# Substitutions in a minibinder against an Aeromicrobium DUF6318 protein

The target was a DUF6318 domain-containing protein from Aeromicrobium.

Target sequence: MGTTTGVTMIRRLATAMAVTSLLLAGCSSSPSEEKPSPTATDSPTDAPPTMPELALDDSPAGAEAFVRHWIGVFNASARHGNQEWLGATSSPDCSPCSSYAREFKRLAAEGKSPTSDIWTLREDQLETFEDQSRIAVRAAVDVREGASTNSYLFVFYVGEEGPRRMLDITMEPQ

Starting binder sequence: MSAAEKARAERRNLRLMPRQMRYVRERYGVEAYRAAMPVFFIALLYLAVGDPRGAERILREDYDEFVRRLQ

The two are predicted to dock like this:
């Protein structure tokens, strides 16, 4: 009943240290802190999402929770031009993952990072299945295309071992 | 070609991306289609940030090279 707590506790210890640092740096009980410092010592408002415990579960719901998490990391990485956050949730063999992380950094260097989410998961359109001995999640994703949005069917291949990572992403023809 | 004409051609080429991807799958098979996915995804990223010139550059440079490798 609580046997999964041990593994989560080890990961929570690492997260707790980071959260403690953020609380010490970002928690201000002083009413006079209305001037934001340019050197933001407060917790970053755009830190990457924390992986939920469900995303670690070896189940269809766990795989789907991981895909939701990964898309959150994707959008945050794009906004911040951060190459490392997406890389940390992705296999080095995930070619599209590496390509996106590289381009996020390039766009930021040009002052062109997006200011809002560019991929949005359609929450009720997820299907988990096995493909070539890999866990796969088929999902409808709304992708921003300039002034409009279009939906695509993506297939996300999700790792089964911890730390869980995105293995590959493909798109089904429309 | 004027700047306006070039911009119109770039937008037209971007609108053809799904047809180009379908052509790759039908002509060269599903593995070639999957290999072309990063080009398509990156072009869409440049569209999302309002940089259609960047999207067109990716399609021109990477798609043409990809198709040449399939010969």

All structures and binding outcomes described here were predicted by computation, and none was measured experimentally.

## R25M + F41R + L45Y + V49I

In the starting binder, R25 on helix 1 touched target P173. On helix 2, F41 lay against target Y100, F154, I169 and M171, L45 against target Y100, F104 and L107, and V49 against target L107 and P114. The four substitutions together were disfavored by the calculation and were dropped. No reliable binding arrangement emerged. Placing a charged arginine among hydrophobic side chains may have been costly, although it was not tested alone.

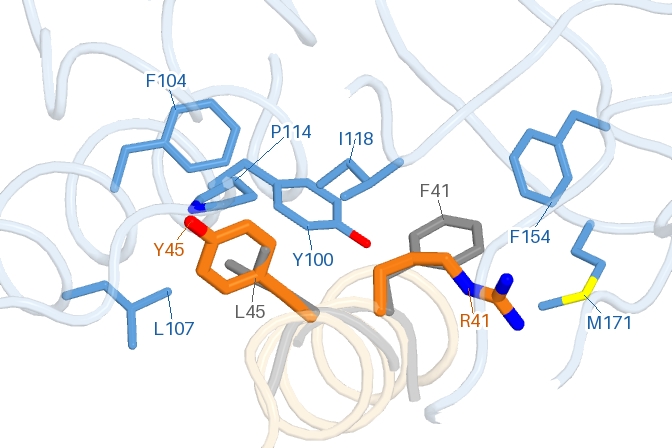
F41R and L45Y overlaid on the earlier pose near target Y100, F104 and F154, with old side chains gray, new ones orange and target residues blue. Here and below, any dashes link polar atoms that lie close in one sampled model; the discussion ignores those that don't recur across predictions.

## L47P

Binder L47, late in helix 2, touched target E145 and formed a backbone-to-backbone hydrogen bond with target G146. The proline design ranked lower, so the starting sequence remained the working design. Its placement on the target was uncertain. Proline lacks an amide hydrogen and distorts helices, which probably compromised that backbone pairing.

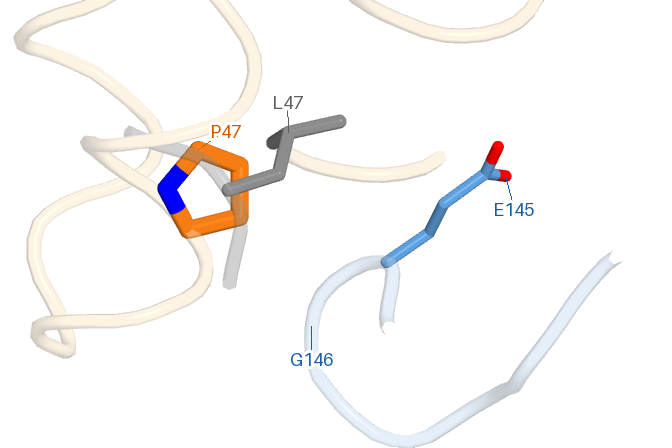
L47P overlaid on the earlier pose beside target E145 and G146.

## V49Y

Binder V49 rested on target L107 and P114. With tyrosine there, computed binding went up sharply, and this became the working design. The ring kept both contacts and also reached target K112 and I118. Covering more of this largely nonpolar patch plausibly helped in this background.

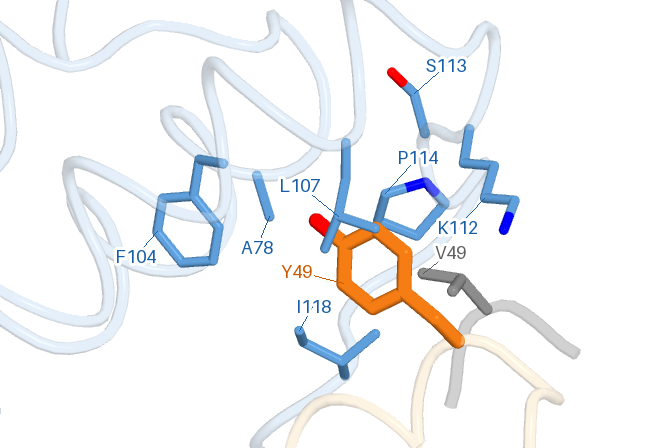
V49Y with target L107, K112, P114 and I118.

## M37Q + L44Q

On helix 2, M37 contacted target T170 and M171, and L44 contacted target Y152, F154 and M171. The double glutamine design was a better predicted binder, and both substitutions were carried forward. Q37 kept its packing and added a hydrogen bond to the backbone of target M171, while Q44 exchanged its packing for a hydrogen bond to target E145. The binder also shifted, bringing its E10 to target G146 and A147. Amides apparently suited these polar partners, though their separate contributions were unresolved.

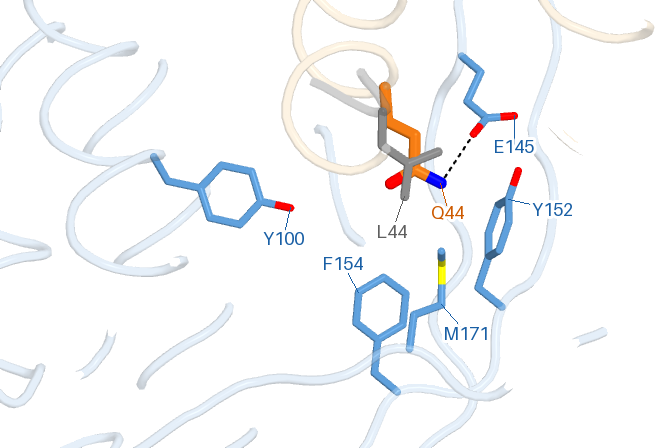
L44Q with target E145, Y152, F154 and M171.

## E10P + A48M

Binder E10 touched target G146 and hydrogen-bonded to the backbone of target A147. Binder A48 sat against target I118, its backbone bonded to target R144. The pair ranked far lower and was discarded. P10 made no lasting contact, and M48 pushed in among target F74, Y100, I118 and V143 as the binder moved and lost the R144 bond. Either crowding by methionine or proline in helix 1 could have been responsible.

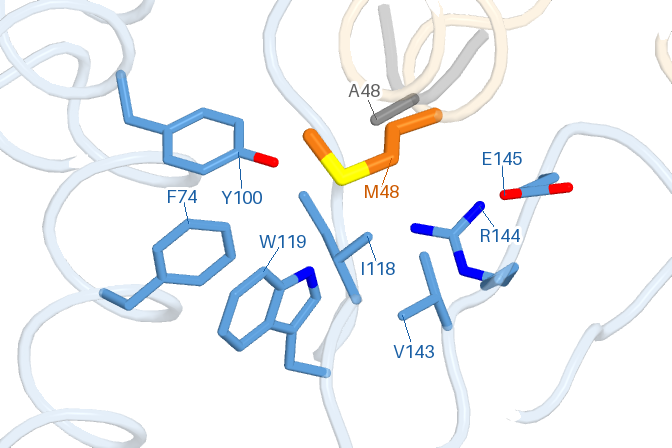
A48M near target F74, I118 and V143, with the old binder overlaid on the new pose.

## R25T + Q37K + I42Q + Y46L

Binder R25 and Q37 met target P173 and T170–M171, respectively. Binder I42 lay across target S99, Y100 and E103, while Y46 hydrogen-bonded to target E103 and touched L107. The calculation strongly disfavored this design, leaving the working design unchanged. K37 gained a salt bridge to target D168, but T25, Q42 and L46 only grazed the target in a shifted pose. The new charge pair probably could not offset the lost packing and hydrogen bonds.

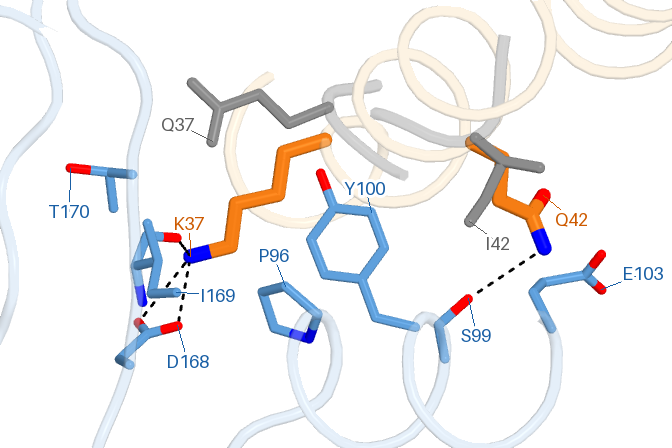
Q37K and I42Q with target Y100, E103, D168 and T170.

## K6L + A7R

Neither K6 nor A7, early in binder helix 1, had a persistent target contact. Computed binding was essentially unchanged by replacing them, and the substitutions were not kept. Both new side chains also stayed clear of the target, which likely explained their neutrality.

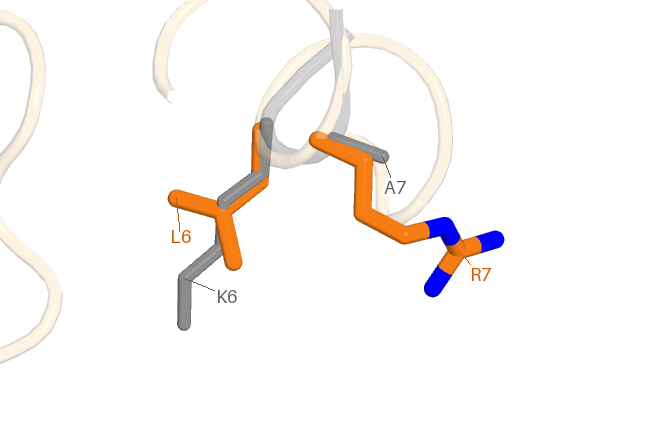
K6L and A7R, with no target residue close enough to be drawn.

## Q37M + Q44L + Y49V + E65R

Binder Q37 and Q44 hydrogen-bonded to target M171 and E145, and Y49 covered target L107, K112–P114 and I118 while bonding to the backbone of A78. Binder E65, on helix 3, made no regular contact. This design was a much poorer predicted binder and was set aside. It adopted a different pose without those hydrogen bonds. Undoing all the accepted substitutions at once seemed a likelier cause than R65, which remained off the interface.

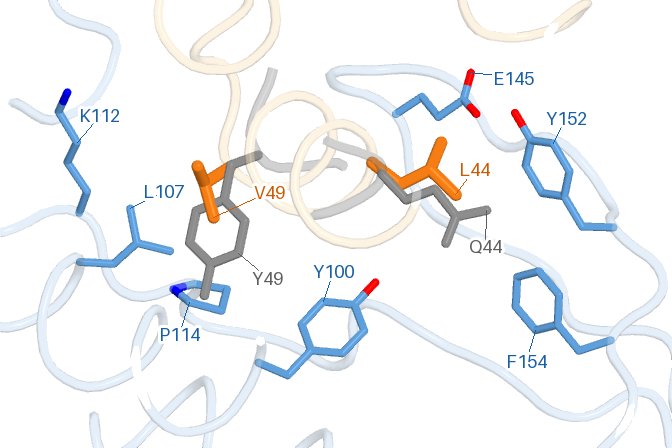
Y49V and Q44L near target L107, P114, E145 and Y152, with the old binder overlaid on the new pose.

## R25I + Q37I + Q44V + A48F

Binder R25 touched target P173, the two glutamines bonded to target M171 and E145, and A48 adjoined target I118 and R144. Computed binding went down steeply with these hydrophobic replacements, and none was retained. The complex could not be modelled with confidence. Isoleucine and valine cannot form the glutamines' side-chain hydrogen bonds, and phenylalanine may have been too large for position 48.

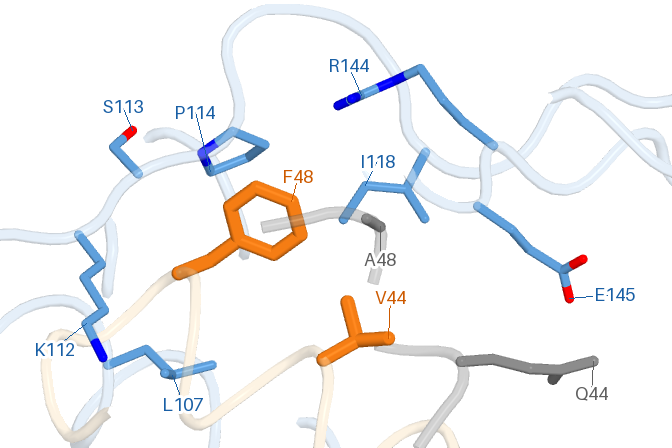
A48F and Q44V overlaid on the earlier pose near target I118, R144 and E145.

## A7R

Binder A7, which had no stable target partner, was next replaced alone. The design ranked about level with the working design and was not adopted. Arginine again found no lasting contact, consistent with a peripheral position.

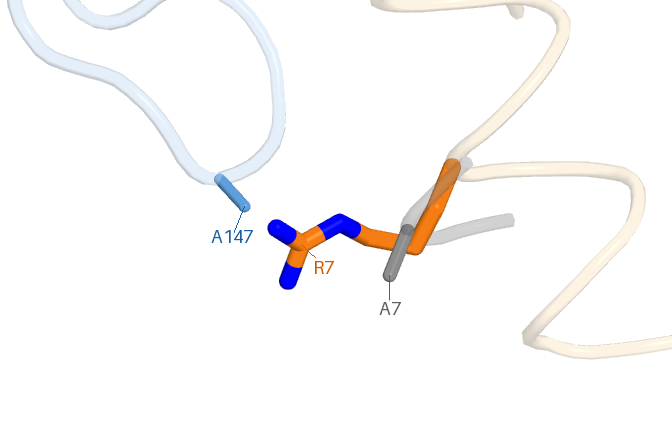
A7R near target A147.

## A7R + P18F + A36S + Y49V

Binder A7 and P18 on helix 1 and A36 on helix 2 made no consistent contacts, whereas Y49 spanned the target patch around L107 and P114. The combination was favored by the calculation and became the working design. F18 packed against target Y152, R7 reached target A147, and binder R34 gained a salt bridge to target D131. S36 stayed off the target, and V49 retained only target L107 and P114. An aromatic contact replacing a helix-straining proline was a plausible benefit, but P18F was never isolated. Tyrosine at position 49 was evidently dispensable in this combination.

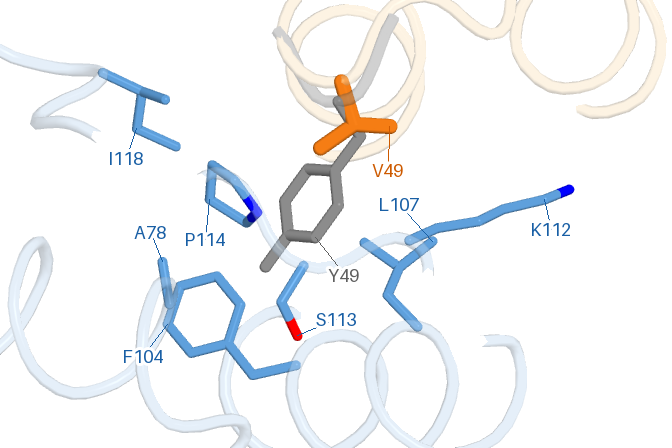
Y49V with target L107, K112, P114 and I118.

## L14K + Q37L + F41A + I42Y

Binder L14 touched target E145, Q37 bonded to the target M171 backbone, and I42 lay on target S99, Y100 and E103. Binder F41 sat among target P96, Y100, W119, F154 and I169–M171. The resulting design ranked far lower and was rejected. A41 touched only target Y100, and L37 took over several of the ring's partners. K14 and Y42 gained hydrogen bonds to target S148 and S99, respectively, but these probably could not make up for removing the ring.

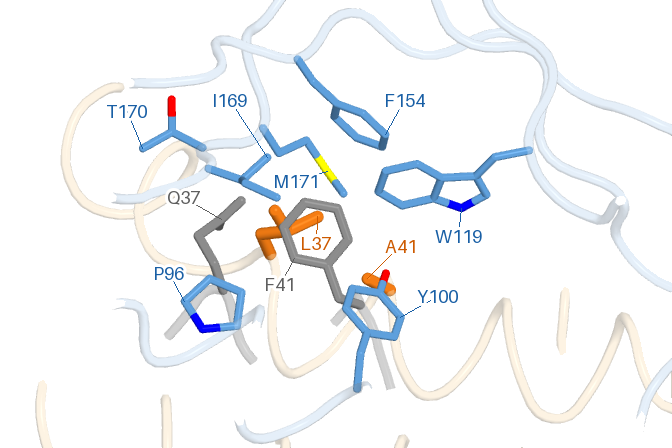
F41A and Q37L with target Y100, W119, F154 and M171.

## L47Y

Binder L47 still contacted target E145 and paired with the G146 backbone. Tyrosine made the design a poorer predicted binder, so leucine stayed. Both local interactions survived and thus did not explain the decline. Helix 1 exchanged contacts with target G146, A147 and P173 for others with S148 and Y152, suggesting an indirect effect.

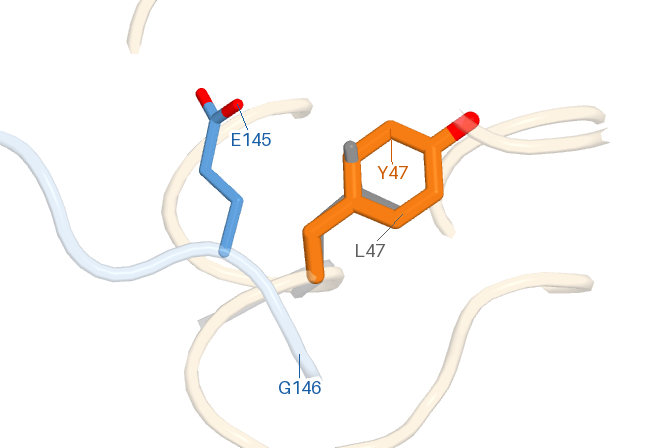
L47Y beside target E145 and G146.

## F18M + Q37T + P38K + L47F

Binder F18 touched target Y152, Q37 bonded to target M171, P38 rested on target S95 and P96, and L47 met target E145 and G146. Computed binding went down, and the working design stood. M18 and F47 preserved their predecessors' contacts, but K38 left the target surface, and both position 37 and binder Y33 lost their hydrogen bonds to the target M171 backbone. These losses may have contributed, with the shorter threonine perhaps unable to reach.

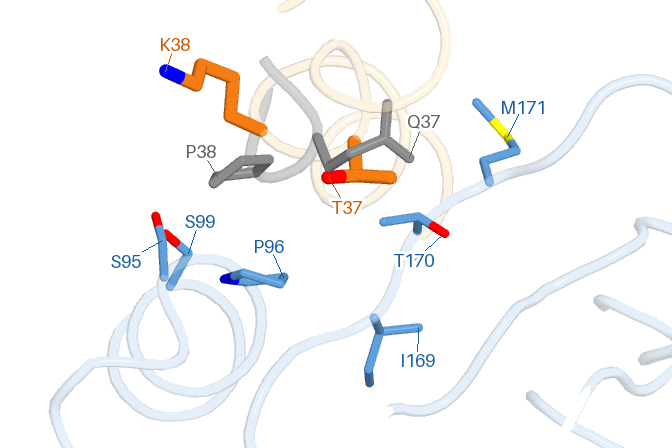
Q37T and P38K with target S95, P96, T170 and M171.

## D51E

Binder D51, in the loop after helix 2, formed a salt bridge with target K112. The calculation showed no clear preference for glutamate, and aspartate was kept. E51 preserved the bridge and added packing against that lysine, so either acid appeared adequate.

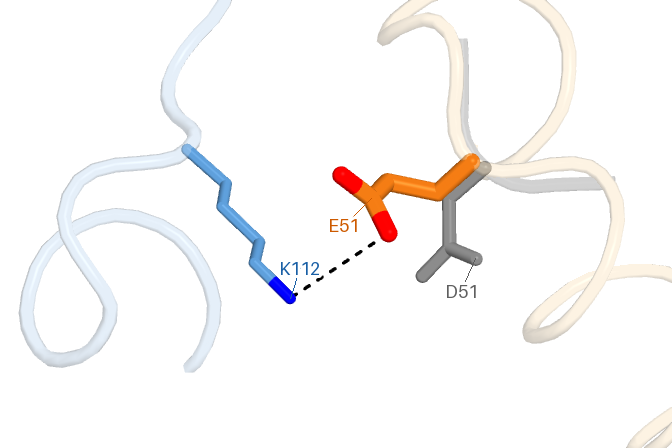
D51E with target K112.

## The final design and the target's preferences

The best design overall carried A7R + P18F + A36S + M37Q + L44Q and was a far better predicted binder than the start, with a confidently modelled interface.

Final binder sequence: MSAAEKRRAERRNLRLMFRQMRYVRERYGVEAYRASQPVFFIAQLYLAVGDPRGAERILREDYDEFVRRLQ

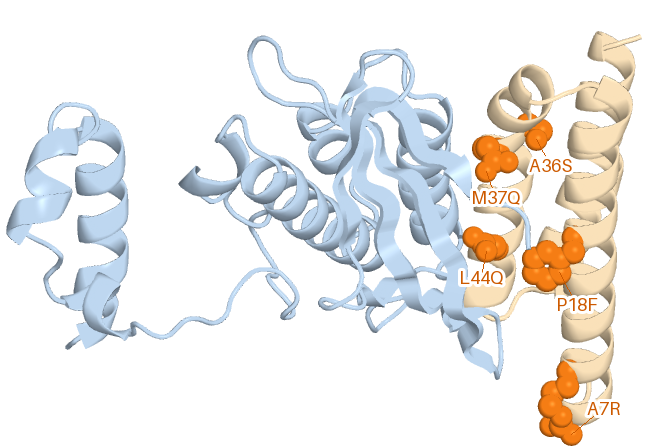
The final complex, with the target pale blue, the binder pale orange and side chains differing from the start as orange spheres.

The predictions favored an interface carried by binder helix 2, although most positions were tested only in combination. Its hydrophobic center comprised an aromatic F41 among target Y100, W119 and F154, with aliphatic I42 and L45 along the target helix bearing Y100. Around it, the preferred designs had glutamines at 37 and 44 to hydrogen-bond with target M171 and E145, and tyrosine at 46 for target E103. They also kept compact residues at 38 and 48 and leucine at 47. Position 49 accepted valine or tyrosine, depending on background, and position 51 accepted either acid opposite target K112. Helix 1 added support, including an aromatic F18 against target Y152.

Proline or tyrosine at 47 was disfavored on its own. The combined substitutions also argued against a charged or tiny residue at 41, bulk at 48, proline at 10, and replacing the two glutamines with hydrophobic side chains.